Target, bacterial ATPase P: MIELDIPGFGQRALHHLVLDYNGTLAIDGRIQPGVSSRLSQLKHDLLIHILTADTFGTVRATFGQTDFTVHVLPAGGEREAKAEYVRALGVSSCVCMGNGANDASMLMEAGLSVAVLQPEGVAMAALSSAHILVPGIEAGLDLLLHPTRLKATLRA

Starting design, a 66-residue minibinder: SELARREARGKVLAKRLMGYADRYGGGKRPKRKSRILEDNLETLFAERSEEQLAKLFADQERIVNQ

Modelled complex:
Amino acid sequence: MIELDIPGFGQRALHHLVLDYNGTLAIDGRIQPGVSSRLSQLKHDLLIHILTADTFGTVRATFGQTDFTVHVLPAGGEREAKAEYVRALGVSSCVCMGNGANDASMLMEAGLSVAVLQPEGVAMAALSSAHILVPGIEAGLDLLLHPTRLKATLRA
Amino acid sequence: SELARREARGKVLAKRLMGYADRYGGGKRPKRKSRILEDNLETLFAERSEEQLAKLFADQERIVNQ
């Protein structure tokens, strides 16, 4: 659990890290450098959820030896399915990261929401729904590994 | 000063991007969430040269404008 008590932002007890796979953790099907090592550190404080439309089983194979939850989304309606998943966990206990338009609803509702500017970009709907924008997934995960840095970023 | 010029540029660019996000982002956000995002963007832009910002957002313009 990561506890935040930040003037202007409010209080959070974050228990869940919810991550979109394609476009966020992976570019062109390849996990970005430094992701696996950071998730291995974060799992000691947060329950990690990987959301994917994985039609080839690649994501499950990638994370099959981990304690991470891989949630396969239904074809069509991904935006609503992601938000429903976050709601079932409890929105105020979730930190969500994503870069695509179909992340917008979960980002809007999450207790902490991070839009990630990846090499392929970030959708305006994702950016519009987020608390903060980070320049890459590594920077996003590093905010959670360094809570003092996160608190400084969220000051208002 | 150079610092003041970068900070002023950062504010202008942050407001511009917030305007894009409001126009094309599909929904209203809480005012506090918008202020937090805008403050974050001001810092992000103030720390980077114009060339770095152009490179950082080059593909974003193509994606958004399609």
């Amino acid at each position: 659990m990561i506890e935040l008590d930040i003037p202007g932002f409010g209080q959070r007890a974050l228990h869940h890290l919810v991550l979109d796979y394609n476009g966020t953790l992976a570019i062109d099907g390849r996990i970005q450098p430094g992701v696996s090592s950071r998730l291995s550190q974060l799992k000691h404080d947060l329950l990690i959820h990987i959301l994917t439309a994985d039609t080839f089983g690649t994501v499950r194979a990638t994370f099959g030896q981990t304690d991470f939850t891989v949630h396969v989304l239904p074809a069509g309606g991904e935006r609503e399915a992601k938000a429903e998943y976050v709601r079932a966990l409890g929105v105020s206990s979730c930190v969500c990261m994503g870069n695509g338009a179909n992340d917008a609803s979960m980002l809007m509702e999450a207790g902490l929401s991070v839009a990630v500017l990846q090499p392929e970009g970030v959708a305006m709907a994702a950016l519009s729904s987020a608390h903060i924008l980070v320049p890459g997934i590594e920077a996003g995960l590093d905010l959670l590994l360094h809570p003092t840095r996160l608190k400084a970023t969220l000051r208002a | 000063s150079e610092l003041a010029r970068r900070e002023a540029r950062g504010k202008v660019l942050a407001k511009r991007l917030m305007g894009y996000a409001d126009r094309y982002g599909g929904g209203k956000r809480p005012k506090r969430k918008s202020r937090i995002l805008e403050d974050n963007l001001e810092t992000l832009f103030a720390e980077r040269s114009e060339e770095q910002l152009a490179k950082l957002f080059a593909d974003q313009e193509r994606i958004v404008n399609q």

The site combined a target helix carrying Met124, Leu127 and Ser128, a strand from His131 to Leu133, and neighboring loops. The binder's first helix lay against that helix, its second followed the strand, and its third reached target Leu117 and Val122. All structures and binding changes here were computed, not measured.

The first variant combined A21K/N40I/L56F. In the starting binder, Ala21 touched target Ser128, Leu56 touched Leu117, and Asn40 rested on Ile132 while hydrogen-bonding to the Leu133 backbone. The result was a large predicted loss, so the start remained the parent, the best design so far. No reliable pose emerged, but isoleucine cannot make asparagine's side-chain hydrogen bond, which may have contributed.

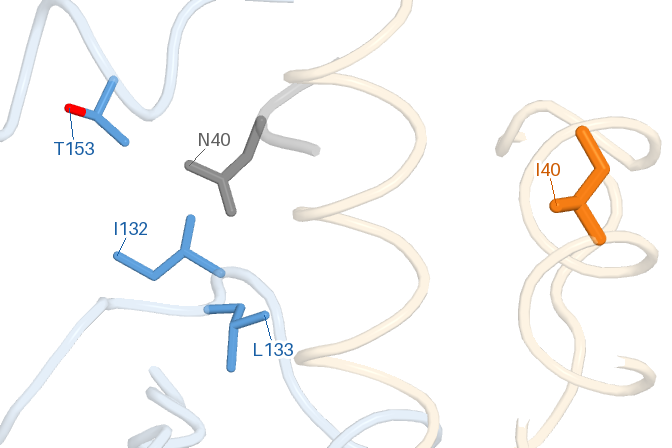
N40I overlaid on the parent's pose, with the old side chain gray, the new one orange, and target Ile132, Leu133 and Thr153 blue. In every panel, a dashed line is a polar contact in that particular model; only those that persist from model to model count as bonds in the text.

Y24F/Q60M changed binder Tyr24, which lay against target Met124, and Gln60, which hydrogen-bonded to the Val122 backbone. The modelled interaction got weaker, and its geometry was uncertain. Both mutations removed polar groups, though neither could be blamed alone.

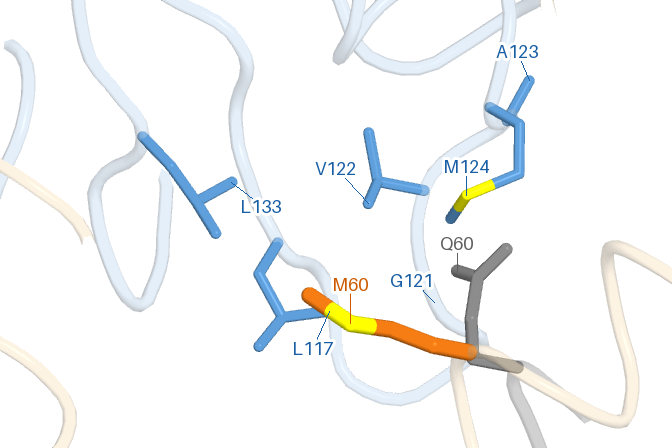
Q60M beside target Val122, Ala123 and Met124.

R29K/R48V/F57Y altered both binder loops and the third helix. Arg29 had contacted target Met108 and Ser128, Arg48 had grazed Pro135, and Phe57 had leaned on Leu117. By the model, this variant was far less likely to bind. It could not be placed reliably; lysine's shorter reach or a hydroxyl beside Leu117 might have been costly.

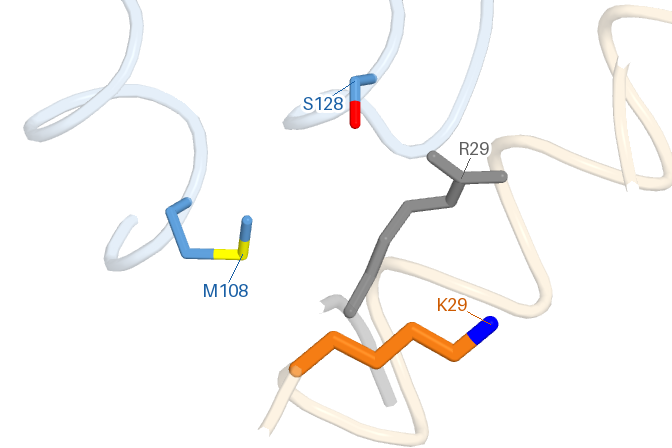
R29K overlaid on the parent's pose, near target Met108 and Ser128.

In G25T/K33R, the replaced glycine had only brushed the target helix. Binder Lys33, in the second helix, had hydrogen-bonded to target Ser113 and the backbones of Leu107, Met108 and Ser129. The pair was predicted to diminish binding sharply. With no dependable pose, a poor fit for the larger arginine in this parent was only a possibility.

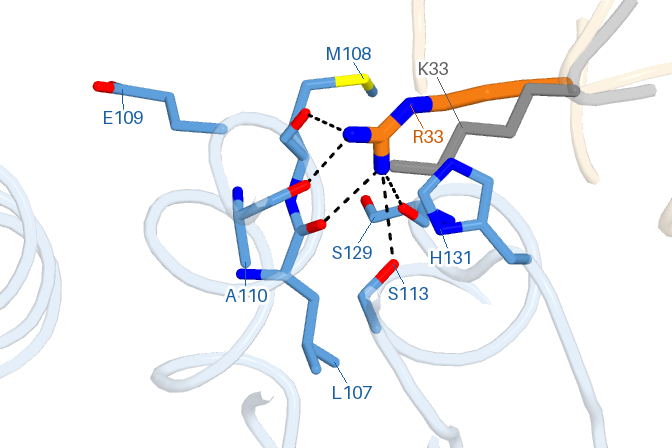
K33R among target Leu107, Met108, Ser113 and Ser129.

Next came A21G/R35A/R48K. Binder Ala21 had sat on target Ser128, Arg35 had no lasting target partner, and Arg48 had skimmed Pro135. This was expected to be a much weaker binder, and its placement was unresolved. Glycine may have loosened the first helix while removing a methyl group from the interface.

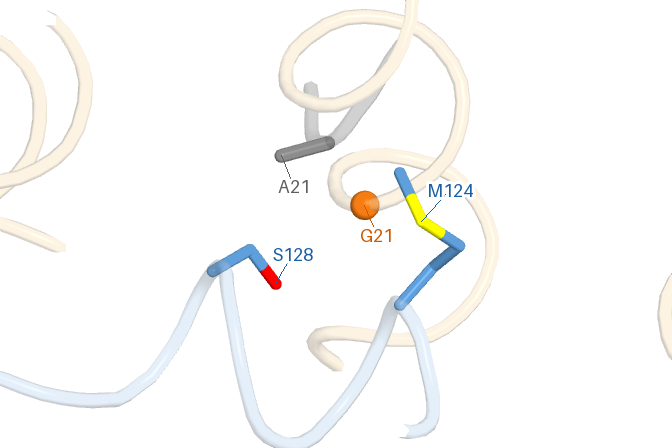
A21G near target Met124 and Ser128.

R29A/I36W replaced the loop arginine that met target Met108 and Ser128, and the second-helix isoleucine that met Phe9 and His131. A large predicted loss followed, without a trustworthy structure. Alanine may have left a gap, or tryptophan may have crowded the strand.

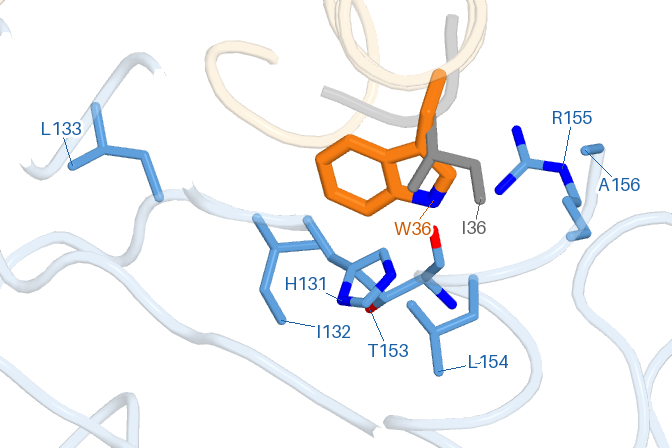
I36W overlaid on the parent's pose, near target His131, Ile132 and Leu154.

R29H/P30Y changed adjacent residues in the binder's first loop, where Arg29 lay against target Met108 and Ser128 and Pro30 just reached Met108. The modelled interaction got much weaker. The new contacts were unclear, but losing proline's rigidity or arginine's length could have unsettled the loop.

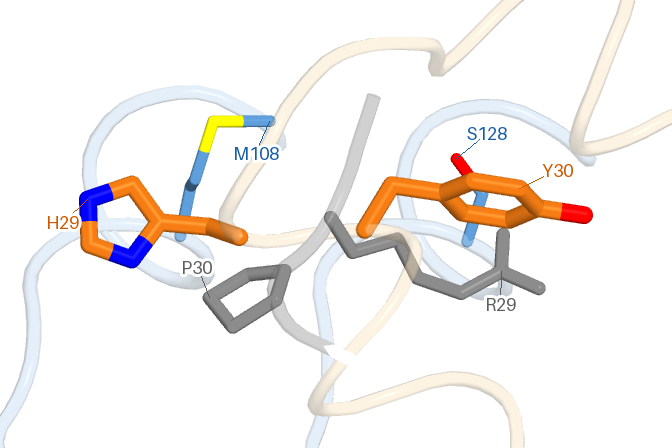
R29H/P30Y beside target Met108 and Ser128.

L41F/L56F/I63V put aromatic rings where binder leucines had touched target Leu133 and Leu117, and shortened Ile63, which had no consistent contact. The model rated it far less likely to bind and gave no firm pose. Those hydrophobic patches may have had too little room for phenylalanine.

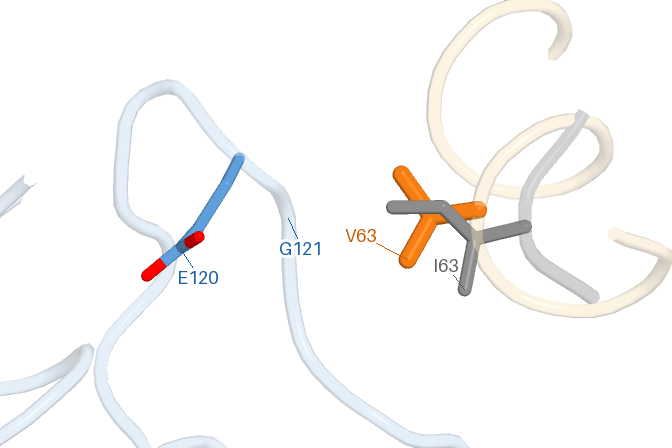
I63V overlaid on the parent's pose, near target Glu120 and Gly121.

Both mutations in R35F/L37F fell in the binder's second helix. Arg35 had no steady partner, whereas Leu37 nestled against target Leu127, His131 and Ile132 and shared a backbone hydrogen bond with His131. Predicted binding fell steeply. Although the pose was uncertain, a ring at position 37 could have pushed the two backbones apart.

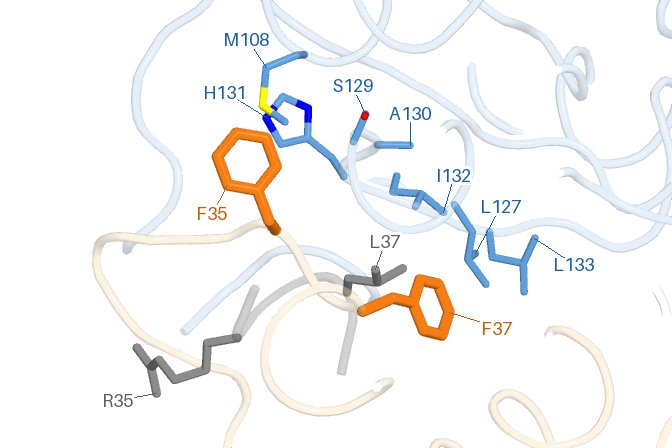
R35F/L37F with target Leu127, His131 and Ile132.

A21L/L37V enlarged the binder residue facing target Ser128 and shortened the one against Leu127, His131 and Ile132. It was expected to be a far weaker binder, with no convincing placement. Valine may have underfilled the space at 37, or leucine overfilled that at 21.

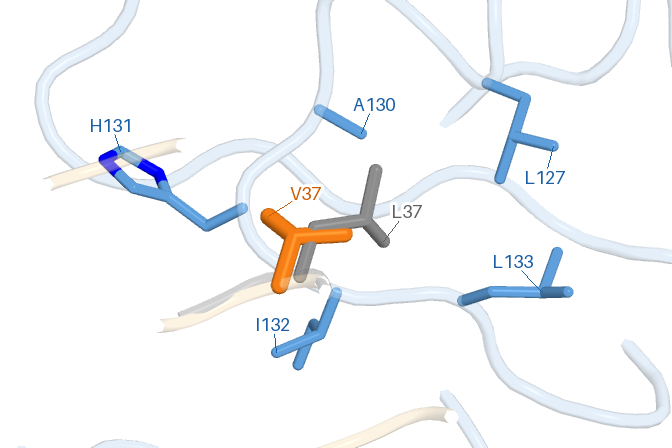
L37V overlaid on the parent's pose, near target Leu127, His131 and Ile132.

R29V/P30A again changed the binder loop that contacted target Met108 and Ser128. The predicted loss was large, and the complex was poorly defined. Every replacement of Arg29 had accompanied a loss, suggesting that its long side chain mattered, though it was never mutated alone.

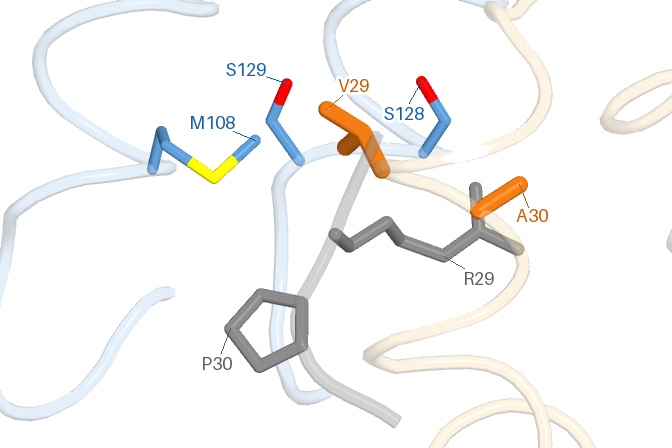
R29V/P30A near target Met108, Ser128 and Ser129.

K33I/I63D replaced the binder lysine bonded to target Ser113 and nearby backbone, along with the unengaged Ile63. It was predicted to diminish binding greatly. No clear pose was available, but isoleucine cannot donate lysine's hydrogen bonds, and aspartate may have been repelled by target Glu120.

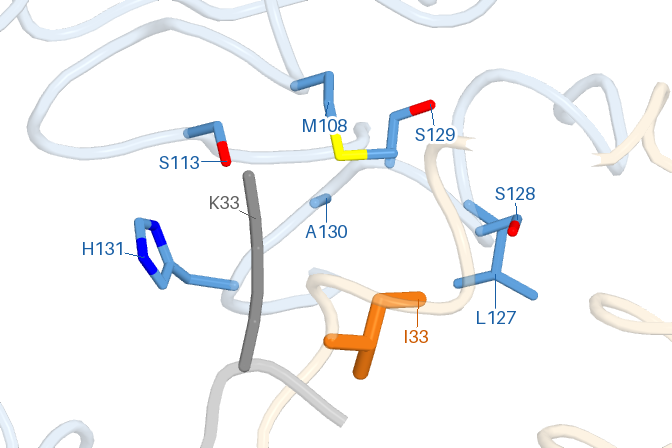
K33I overlaid on the parent's pose, near target Met108, Ser113 and Ser129.

L17M/I63Q changed first-helix Leu17, which touched target Met124 and Leu127, and third-helix Ile63, which had no regular contact. The modelled interaction got stronger, and this variant became the parent. Met17 kept only the Leu127 contact, while Gln63 rested on target Ala123 and hydrogen-bonded to the Val122 and Met124 backbones. An amide pairing with exposed backbone plausibly helped, although Met17 may have contributed. Elsewhere, binder Tyr20 replaced Tyr24 against Met124, Lys55 bonded to the target Pro119 backbone, and Arg29 left Ser128.

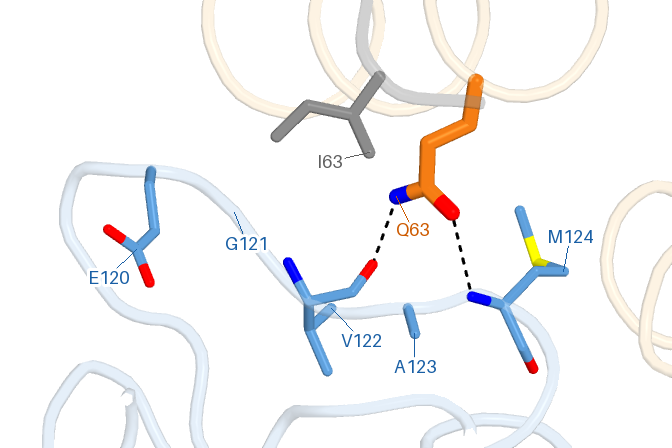
I63Q beside target Val122, Ala123 and Met124.

On this parent, G25T/R48M changed two peripheral binder residues: Gly25 had lightly touched target Met124, Ala125 and Ser128, and Arg48 had grazed Pro135. The pair brought a large predicted gain and was carried forward. Thr25 only brushed Ser128 and Met48 only brushed Leu117, so their own contacts did not explain it. The binder may have settled differently: Tyr24 now met target Met124 and Ala125, Arg29 moved from Met108 to Ser128, and Tyr20 and Ala21 lost their packing. G25T had also appeared in a losing variant, so its value could not be separated from its context.

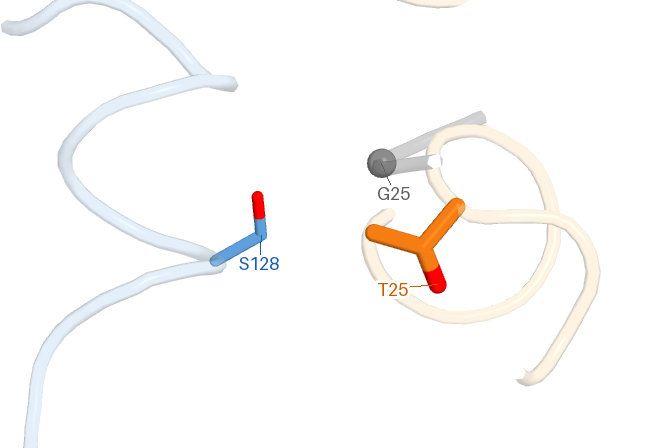
G25T near target Ser128, with the previous binder overlaid on the new pose.

Y24L/L41D/Q60V spanned all three binder helices. Tyr24 had covered target Met124 and Ala125, Leu41 had touched Leu133, and Gln60 had contacted Met124 while bonding to the Val122 backbone. By the model, the variant was much less likely to bind, and it was dropped. Its pose was unresolved, but a charge against hydrophobic Leu133, the missing ring and the missing amide were all plausible costs.

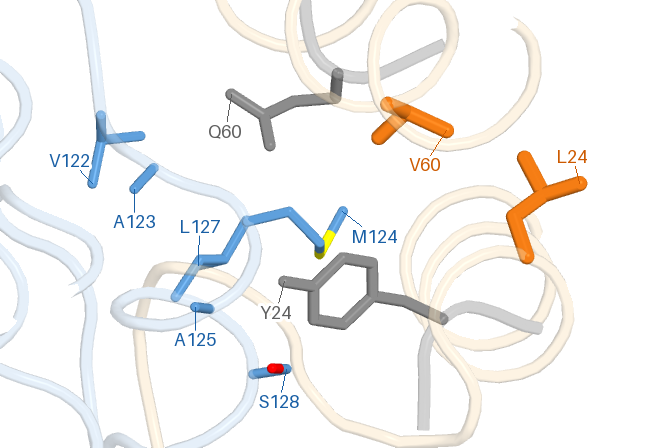
Y24L/Q60V overlaid on the parent's pose, near target Val122, Met124 and Ala125.

K33R/Q60M revisited binder Lys33, bonded to target Ser113 and surrounding backbone, and Gln60, bonded to Val122. Predicted binding was essentially unchanged, and the parent was kept. Arg33 preserved lysine's hydrogen bonds and added packing against Met108; Met60 lost its hydrogen bond but lay against Val122 and Met124. Packing may have offset the lost bond. Both mutations had accompanied losses in the starting design, so tolerance apparently depended on the parent or the partner mutation.

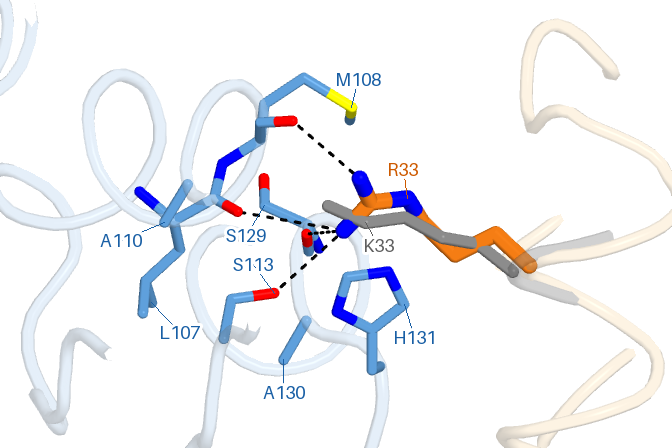
K33R with target Leu107, Met108, Ser113 and Ser129.

A21V/R32S/D39K changed binder Ala21, by then only skimming target Met124 and Ser128, and second-helix Arg32 and Asp39, which touched Gly8 and Ala156 respectively. The combination was predicted to boost binding and was kept. Val21 packed against Ser128, Ser32 scarcely reached Gly8, and Lys39 stayed on Ala156. Binder Arg29 gained a hydrogen bond to the target Ala130 backbone, Ile36 reached Leu154, and Met48 settled on Leu117. Meanwhile, Lys33 lost its bonds to Leu107 and Ser113, and Lys55 its bond to Pro119. Valine may have filled a small gap, though the gain belonged to the three mutations together.

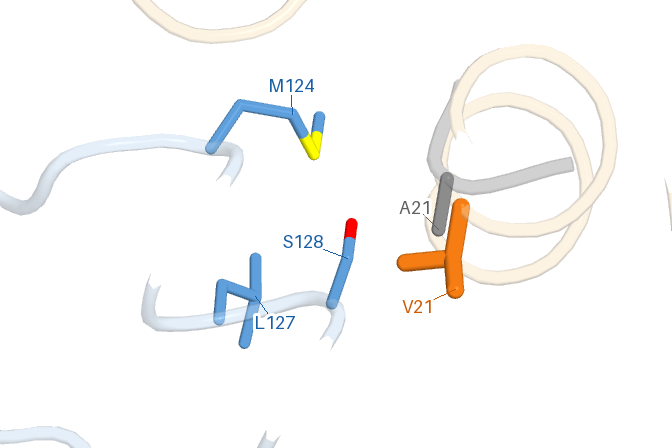
A21V beside target Met124, Leu127 and Ser128.

The best design overall carried L17M/A21V/G25T/R32S/D39K/R48M/I63Q. It had a confidently modelled interface and was expected to be a much stronger binder than the start.

Its sequence: SELARREARGKVLAKRMMGYVDRYTGGKRPKSKSRILEKNLETLFAEMSEEQLAKLFADQERQVNQ

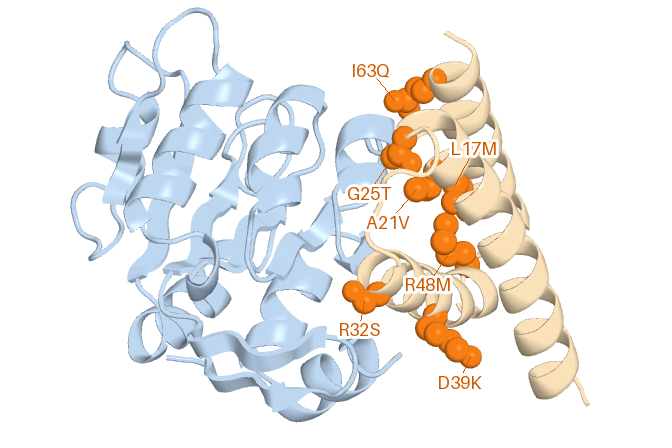
The whole final complex, with the target pale blue, the binder pale orange, and side chains that differ from the start as orange spheres.

The predictions favored a binder that covered the target's hydrophobic patches and offered polar side chains to its exposed backbone. Along the target strand, that meant aliphatic Ile36, Leu37, Leu41 and Leu44, with the Asn40 amide bonding to Leu133. Against the target helix, it meant Met17, a compact Val21 and aromatic Tyr24, while Met48 and Leu56 covered target Leu117. Long hydrogen-bond donors suited binder positions 29 and 33: arginine at the first, and lysine or, in one context, arginine at the second. Glutamines at 60 and 63 suited the backbone around target Val122, though methionine at 60 was tolerated once.

The predictions disfavored variants that replaced Arg29 or Asn40, put aromatic rings at 36, 37, 41 or 56, shortened Leu37, charged position 41, made 33 hydrophobic, or placed glycine or a long side chain at 21. Because every variant carried several mutations, these preferences were inferred from combinations and were not established for any single residue.